# Side-chain swaps in a minibinder against an acyl-CoA dehydrogenase

The starting design was a 73-residue helical minibinder, modelled against a largely helical surface of an acyl-CoA dehydrogenase from Pseudomonadota.

Target sequence: MNFDFSEEQEEIRRQARRFLAERREQLRDVLDGEASYDVSAWQAVVDMGWPAAAIAEEQGGLGLGYLELCVLAEEFGGALVPVPFVSSVLQATEAIKLADDTAQANEWLPRLANGELIGTLAFSEGQAGRSWSDRPQAIVEQGRLSGCKTPVADGLAANLAVVSAVAAEDGDSFGWWLVSLEQPGVSRSADDAVDRVRKHATLQFDRAEAIRLGKPGSGADMARQLMNVTAVLTAFEQLGGAEAALAMAIDYSKTRQAFGRTIGGYQALKHKMADIYVKNQLARSHAYFGAWALAHQAPQLPLAAAGARLAAIDAFNFAAEENVEVHGGIGFTWESDCQLLYRRARLLAVSLGGRQRWARQLVAQLAQQPDVLSH

Starting binder: EETFSEKKSKKAISAIIKYLKKKLKNKKYSKSIYKQIKRVLKLFEKAKKSGESLLSIAEKDIKSFLFLFLISN

Co-folded model of the target and the binder:
């Protein structure tokens, strides 16, 4: 299958890349720890209409689709701009869309589209929490949610969370709940996350008011759909980070060539950059298969999502590690952008489940469809 | 754990071997791609003989699985 983005989608890419390059200068204010995100950059993102991109026009959106989200995910992934785009636009908004409830969509999506709400997805409950579980410890009783979610990306920035839990009165029925984070039953504290640009929080719920998202009994199927959709989008985010690491390594190598005699050393650097390029191209091929599967609602989406994530994990981890090594001693400093990309690569390698989780999904899909490869 | 049953794993490995053998007869690929098809074919043939599960192969050598998708198009 051969797939390319349209000219209109490539124009969105060019606009996003230019926009995000202009907004990196405030990164250090977020890294110094007072703000949970760059509020002015986020308002500029809202003014561009990007939170509304894949929301239907009747709900205040732009009526664009998953391909535009893939393009935006890639550009945001390379930019290190500390805004809640992934959490709110690629995760919480998509969870509400996948719940397939028109009344809930009409209530919540316009407010996410216009920037009134910042959403996040809260399913992790500690070490087991890098992948979703259909048996979380969080419980809903009589419309009140109690439990602990950690780590939650953008958990201090968000005012709305999509929270996984079980309904005790329905025989521990698994599902997802909408919870306002600005209520007495919710307390939040900052986490020490590997990634310092994307802030994380621990959310404690003490009988917080919660509204079930979607219908009882739909929670596990919604989770599977959400994980495949967000897996492809995360693979594009990782691809963007991997390309940024390659670009950074190339730029640094040119600086060393210009200011020093780099005979054998420069040839070794060119070899490393070529290896990064090859892995990034492999990851791009798989991410594009994922984008195609999303755009066509293809039955191959679970297979495509697993392939995209595995290739992207490999490419971004490799690109980020090699980029640190290309920079040598300066690459280990807190303030270095290559260290920030490295930390992002480690975060994203385990987000929504790590390498083993996606390898198992890939194998399961191949085992279920053995004839797809026998032509 | 799931056995994803040993039966399903063996059936999938056999299908992958058949697929790769069919691709070796295709005259579209470069020398380097044919070399990779042969390498990956030997990997799965060895796994079939040893009884290694599909999941075990994927955990050790995911690149060979990702290669299957690249040549399927």
């Amino acid at each position: 299958m051969n797939f390319d983005f349209s000219e209109e989608q490539e124009e969105i890419r060019r606009q996003a890349r230019r926009f995000l390059a202009e907004r990196r200068e405030q990164l250090r204010d977020v890294l110094d720890g007072e703000a949970s995100y760059d509020v002015s950059a986020w308002q500029a993102v809202v003014d561009m209409g990007w939170p509304a991109a894949a929301i239907a026009e009747e709900q205040g959106g732009l009526g664009l689709g998953y391909l535009e989200l893939c393009v935006l995910a890639e550009e945001f992934g390379g930019a290190l701009v500390p805004v809640p785009f992934v959490s709110s636009v690629l995760q919480a908004t998509e969870a509400i869309k996948l719940a397939d409830d028109t009344a809930q969509a009409n209530e919540w999506l316009p407010r996410l589209a216009n920037g009134e709400l910042i959403g996040t997805l809260a399913f992790s409950e500690g070490q087991a929490g890098r992948s979703w579980s259909d048996r979380p410890q969080a419980i809903v009783e009589q419309g009140r949610l109690s439990g602990c979610k950690t780590p939650v990306a953008d958990g201090l920035a968000a005012n709305l969370a999509v929270v996984s839990a079980v309904a005790a009165e329905d025989g521990d029925s698994f599902g997802w709940w909408l919870v306002s984070l600005e209520q007495p039953g919710v307390s939040r504290s900052a986490d020490d996350a590997v990634d310092r640009v994307r802030k994380h929080a621990t959310l404690q719920f003490d009988r917080a008011e919660a509204i079930r998202l979607g219908k009882p009994g739909s929670g596990a199927d919604m989770a599977r759909q959400l994980m495949n959709v967000t897996a492809v989008l995360t693979a594009f985010e990782q691809l963007g980070g991997a390309e940024a690491a390659l670009a950074m390594a190339i730029d640094y190598s040119k600086t060393r060539q210009a200011f020093g005699r780099t005979i054998g050393g420069y040839q070794a650097l060119k070899h490393k950059m070529a290896d990064i390029y090859v892995k990034n191209q492999l990851a791009r091929s798989h991410a594009y298969f994922g984008a195609w599967a999303l755009a066509h609602q293809a039955p191959q989406l679970p297979l495509a999502a697993a392939g995209a994530r595995l290739a992207a994990i490999d490419a971004f981890n490799f690109a980020a590690e090699e980029n640190v090594e290309v920079h040598g001693g300066i690459g280990f400093t807190w303030e270095s952008d290559c260290q920030l990309l490295y930390r992002r690569a480690r975060l994203l390698a385990v987000s929504l489940g790590g390498r083993q989780r996606w390898a198992r999904q890939l194998v399961a899909q191949l085992a279920q469809q053995p004839d797809v490869l026998s032509h | 754990e799931e056995t994803f049953s040993e039966k399903k794993s063996k059936k999938a490995i056999s299908a992958i071997i058949k697929y790769l053998k069919k691709k070796l007869k295709n005259k579209k690929y470069s020398k380097s791609i044919y070399k990779q098809i042969k390498r990956v074919l030997k990997l799965f043939e060895k796994a079939k003989k040893s009884g290694e599960s599909l999941l075990s192969i994927a955990e050790k050598d995911i690149k060979s699985f990702l290669f299957l998708f690249l040549i399927s198009n």

Helix 4 of the binder laid Ile62, Phe65, Leu66 and Phe69 across a mostly hydrophobic patch that included target His286, Leu303, Leu310 and Leu362. From helix 3, Leu54 and Leu55 met target Val363, while Ala15 and Tyr19 of helix 1 rested on Pro370 and Leu373 in the target's tail.

All structures and changes in binding were computed, not measured. Each round applied swaps to the best binder so far, called the parent sequence.

## Round 1: Phe4Tyr and Ala12Asn

With Phe4Tyr and Ala12Asn in place, predicted binding was weaker than for the parent sequence. Phe4, in the binder's opening loop, had covered target Ala364 and Ala367, while Ala12 of helix 1 grazed target Leu366, Ala367 and Pro370. Both swaps added polarity beside nonpolar surface, a plausible cost, but the variant could not be placed reliably.

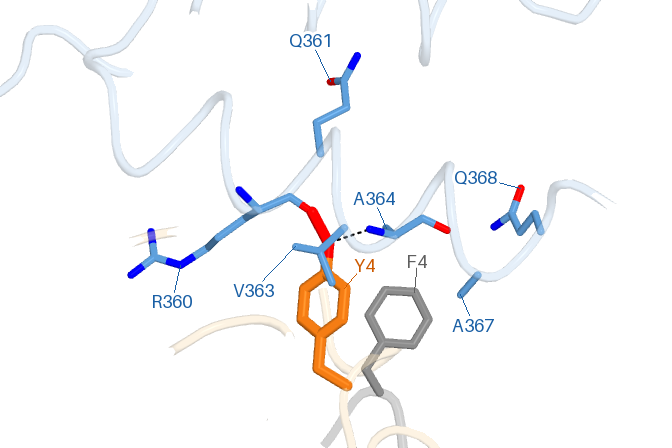
Phe4Tyr, with the old side chain in gray, the new in orange, and target residues including Ala364 and Ala367 in blue. Only one of the repeated predictions is pictured each time, with dashes for its possible hydrogen bonds; the text counts only contacts that most of the models share.

## Round 2: Phe69Ile

For the Phe69Ile variant, computed affinity improved greatly, and it became the parent sequence. Isoleucine kept this helix 4 position against target His286, Leu303 and Leu362, exchanging Gly307 for Phe289. Binder Leu70 and Ser72 gained target Ser285 and Leu373, respectively, although binder Phe4 lost Ala367. The smaller hydrophobic side chain probably let the end of the helix settle more closely.

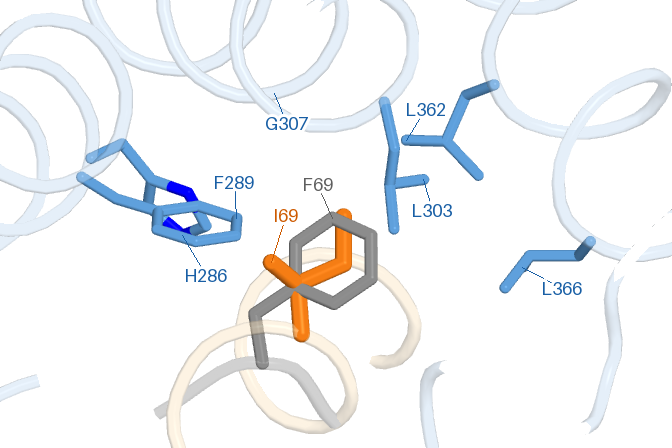
Phe69Ile among target His286, Phe289, Leu303 and Leu362.

## Round 3: Ile69Gln and Leu70Ile

Ile69Gln with Leu70Ile was flagged for a large predicted loss of affinity. Ile69 had occupied the hydrophobic patch, with Leu70 alongside on target Ser285 and His286; the variant gave no dependable binding geometry. Burying a polar amide at position 69 was the likelier cause, though the swaps were not separated.

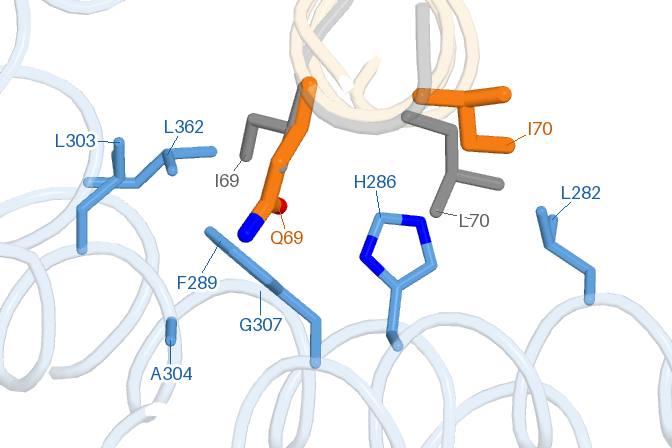
Ile69Gln and Leu70Ile near target Leu282, His286, Phe289 and Leu303.

## Round 4: Leu55Gln and Asn73Gln

With Leu55Gln and Asn73Gln, the target was expected to be held more tightly, and both were carried forward. Leu55 had leaned on target Arg360 and Val363, which Gln55 only brushed, while the binder's last residue stayed against target Met1. Binder Ile62 gained target Ala359, and Leu66 regained Leu310. A lighter touch from helix 3 may have helped helix 4 to seat, but neither swap could be credited alone.

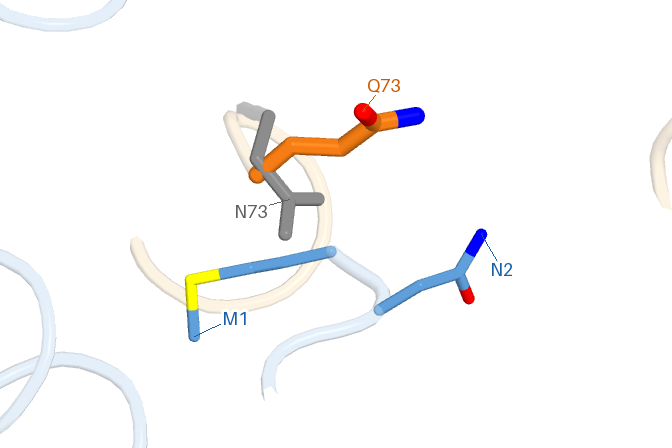
Asn73Gln beside target Met1 and Asn2.

## Round 5: Ala12Tyr and Leu70Tyr

When Ala12Tyr and Leu70Tyr were tried, modelled binding dropped sharply. Tyr12 pressed against target Ala367 and Pro370 and hydrogen-bonded to the Ala367 backbone, but Tyr70 gave up target His286 and only skimmed Ser285. Binder Ala15, Leu54 and Leu68 lost target Pro370, Ala367 and Leu373, respectively. The added bulk may have propped the interface open, outweighing the new bond.

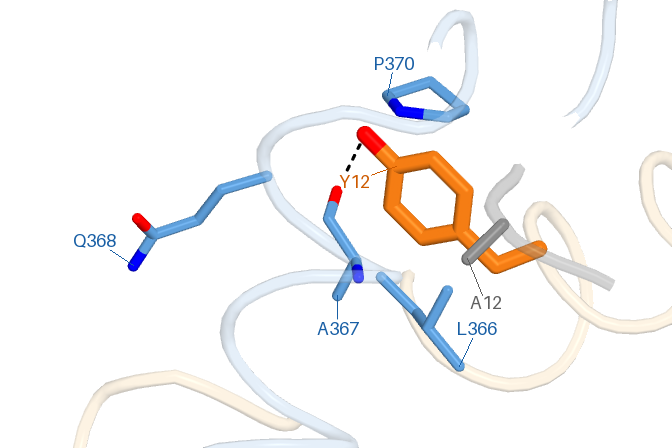
Ala12Tyr with target Leu366, Ala367 and Pro370.

## Round 6: Ala12Lys and Ile62Val

After Ala12Lys and Ile62Val, predicted affinity was greatly diminished relative to the parent sequence. Lys12 rested on target Ala367, and Val62 kept target Leu310 but traded Ala359 for Arg355. The binder shifted: its Gln55 met target Arg360, while its Ala15, Tyr19 and Leu54 lost Pro370, Leu373 and Ala367, respectively. The resemblance to round 5 suggested crowding at position 12, although shortening Ile62 may also have mattered.

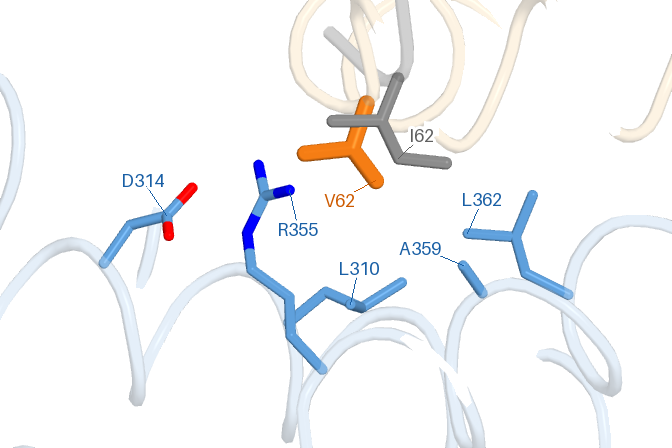
Ile62Val among target Leu310, Arg355 and Ala359.

## Round 7: Lys8Arg

With Lys8Arg, the target was engaged about as well in the model as by the parent sequence, which was kept. Either side chain at this helix 1 position only grazed target Ala367 and Gln368, consistent with a charge-preserving swap at the rim mattering little.

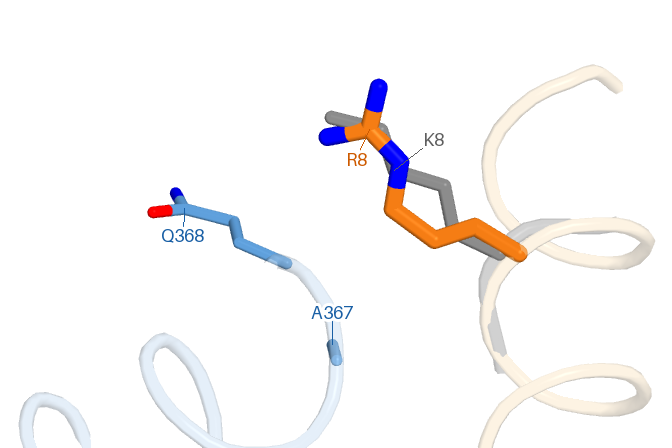
Lys8Arg near target Ala367 and Gln368.

## Round 8: Tyr19Gln and Leu54Val

For the variant with Tyr19Gln and Leu54Val, computed affinity declined steeply. Gln19 kept target Leu373 and added Ser374, and binder Phe4 gained target Ala364. However, Leu54 had spanned target Val363, Leu366 and Ala367, whereas the shorter valine reached only Val363. Reduced hydrophobic coverage was a likely cause, possibly compounded by removing the ring at position 19.

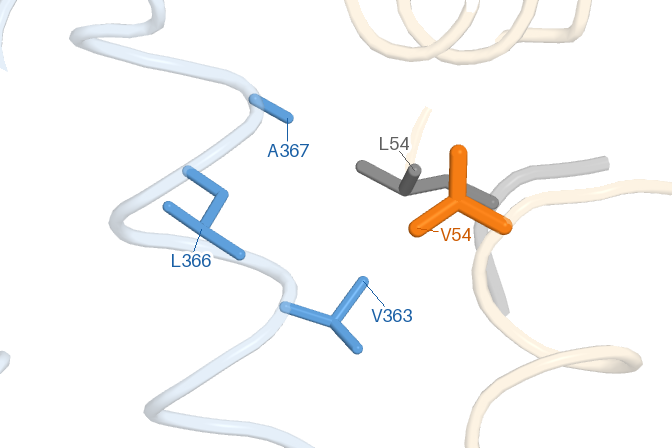
Leu54Val facing target Val363, Leu366 and Ala367.

## Round 9: Leu70Val

Leu70Val registered as roughly neutral for predicted affinity and was not adopted. Valine lay against target His286 as leucine had, suggesting that a smaller aliphatic group sufficed at this point on helix 4.

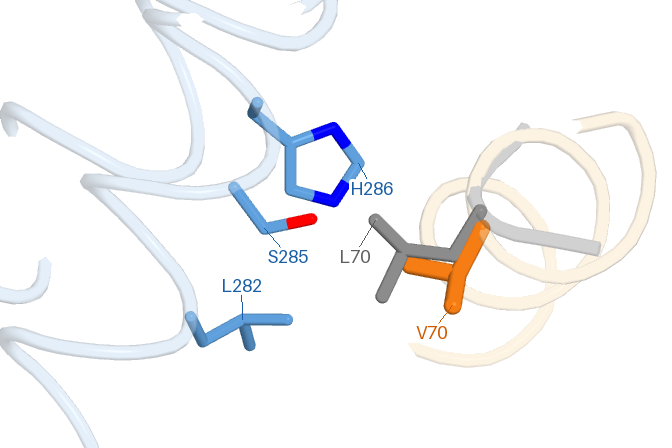
Leu70Val beside target Leu282, Ser285 and His286.

## Round 10: Gln55Val and Leu70Arg

With Gln55Val and Leu70Arg, the target was expected to be held more weakly. Val55, like glutamine, scarcely reached target Arg360 and Val363, while position 70 moved from target His286 to Leu282. A long, charged side chain may have suited that spot poorly, though its effect was not isolated.

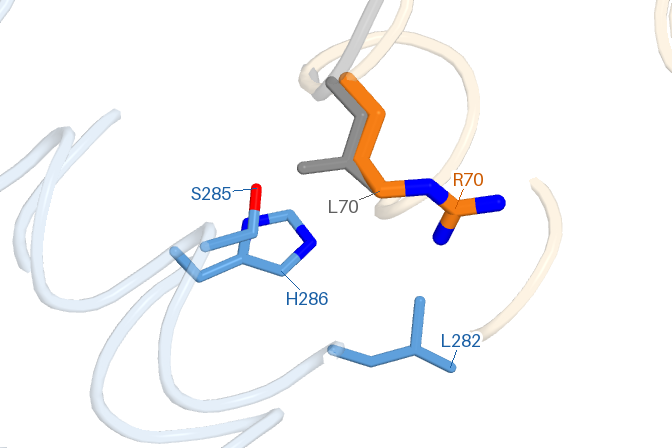
Leu70Arg with target Leu282, Ser285 and His286.

## Round 11: Gln73Phe

When Gln73Phe was tried, modelled binding held about steady, and the parent sequence stood. Where glutamine had rested on target Met1, phenylalanine formed a backbone-to-backbone hydrogen bond with it and met target Phe3, Tyr288, Phe289 and Trp292. Binder Ile62 lost target Ala359. That may have offset the aromatic packing, but the contacts did not clearly explain the result.

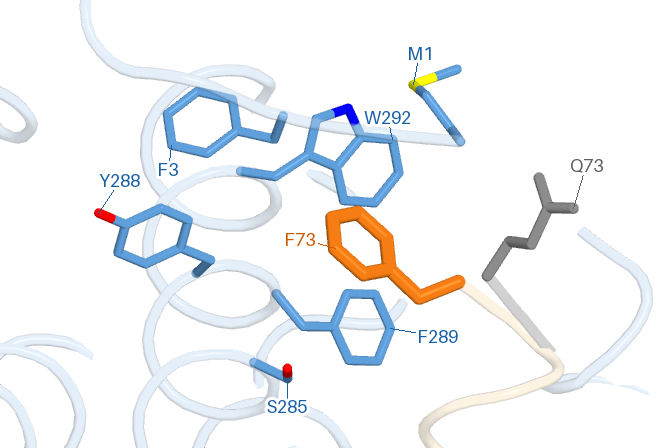
Gln73Phe among target Met1, Phe3, Tyr288, Phe289 and Trp292.

## Round 12: Leu54Gln and Ile62Trp

After Leu54Gln and Ile62Trp, predicted affinity fell far below that of the parent sequence. Leu54 had covered target Val363, Leu366 and Ala367, and Ile62 had fitted against target Leu310 and Ala359. No trustworthy placement emerged for the variant. Polarity at the first site, bulk at the second, or both could have disrupted the fit.

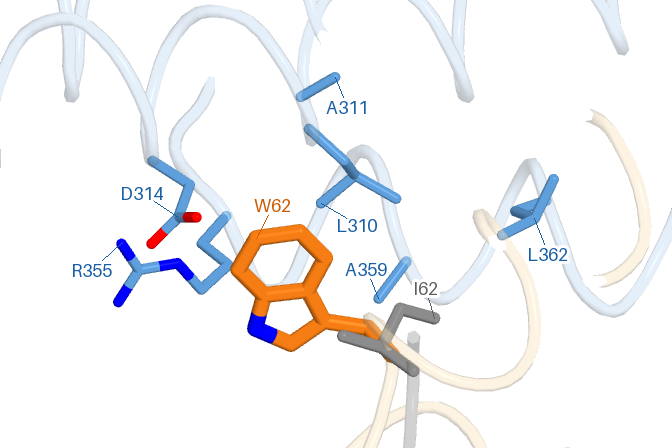
Ile62Trp near target Leu310, Asp314, Arg355 and Ala359.

## Round 13: Tyr19Phe and Lys63Asp

With Tyr19Phe and Lys63Asp in place, the target was predicted to be engaged better, and both joined the parent sequence. Phe19 stayed on target Leu373, a nonpolar partner with no need for a hydroxyl. On helix 4, Lys63 had been near target Lys279, and Asp63 now lay near target Asp314, replacing one like-charge pairing with another. These contacts left the source of the gain unclear.

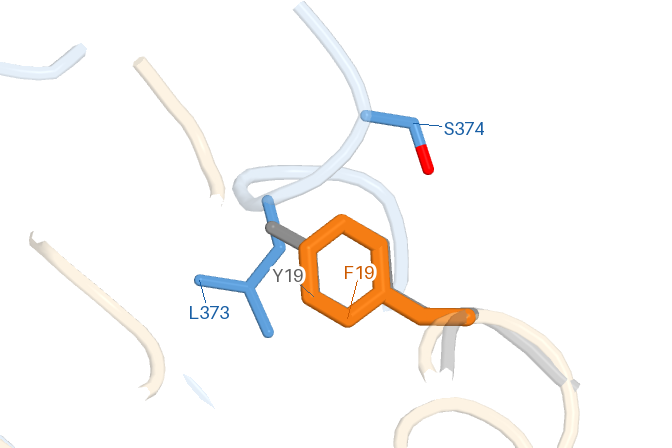
Tyr19Phe beside target Leu373 and Ser374.

## Round 14: Lys8Arg

For Lys8Arg on the updated parent sequence, computed affinity was essentially unchanged, and lysine was kept. Lysine had brushed target Ala367, and arginine also brushed Gln368. Binder Phe4 lost target Val363 and Ala367 without evident cost.

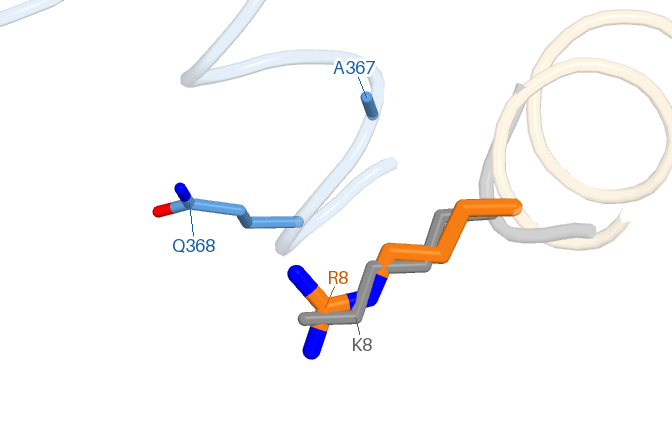
Lys8Arg alongside target Ala367 and Gln368.

## Round 15: Lys8Arg and Lys48Glu

Lys8Arg with Lys48Glu registered as about neutral for predicted affinity, and neither was adopted. Arg8 again skimmed target Ala367 and Gln368, and binder Phe4 lost the same contacts. Position 48, on helix 2, had no lasting contact with the target in either form, which probably explained its tolerance of charge reversal.

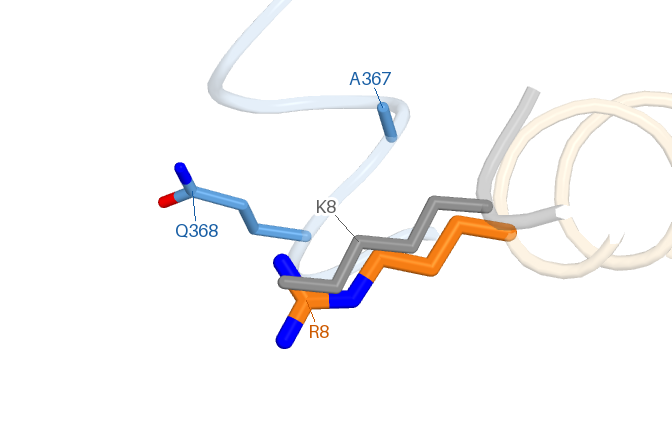
Lys8Arg shown with target Ala367 and Gln368.

## The accumulated swaps and what the target favored

The best design carried Tyr19Phe, Leu55Gln, Lys63Asp, Phe69Ile and Asn73Gln. Its predicted binding was far better than the starting design's, and its interface was modelled with confidence.

Final binder: EETFSEKKSKKAISAIIKFLKKKLKNKKYSKSIYKQIKRVLKLFEKAKKSGESLQSIAEKDIDSFLFLILISQ

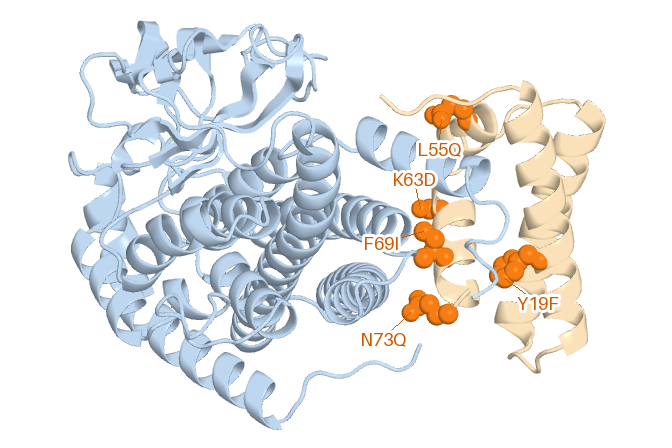
The final complex, with the target in pale blue, the binder in pale orange and the swapped side chains as orange spheres.

The predictions favored a hydrophobic face on binder helix 4, with Ile62, Phe65, Leu66 and Ile69 covering the patch around target His286, Leu303, Leu310 and Leu362. Isoleucine in place of phenylalanine at 69 was the only gain traced to a single swap, and leucine or valine served equally at 70. Binder Leu54 supported this core from helix 3, while Ala15 and a ring at 19 met the target's tail. Gln55, Gln73, Phe19 and Asp63 were favored only as members of pairs, and positions 8, 48 and 73 tolerated the other swaps tried.

The warnings all came from paired swaps and were therefore less certain. The predictions disfavored enlarging binder Ala12, placing glutamine at 19, 54 or 69, shortening Leu54, resizing Ile62, and putting tyrosine or arginine at 70. Overall, they favored nonpolar side chains sized to fit the core over extra contacts at its rim.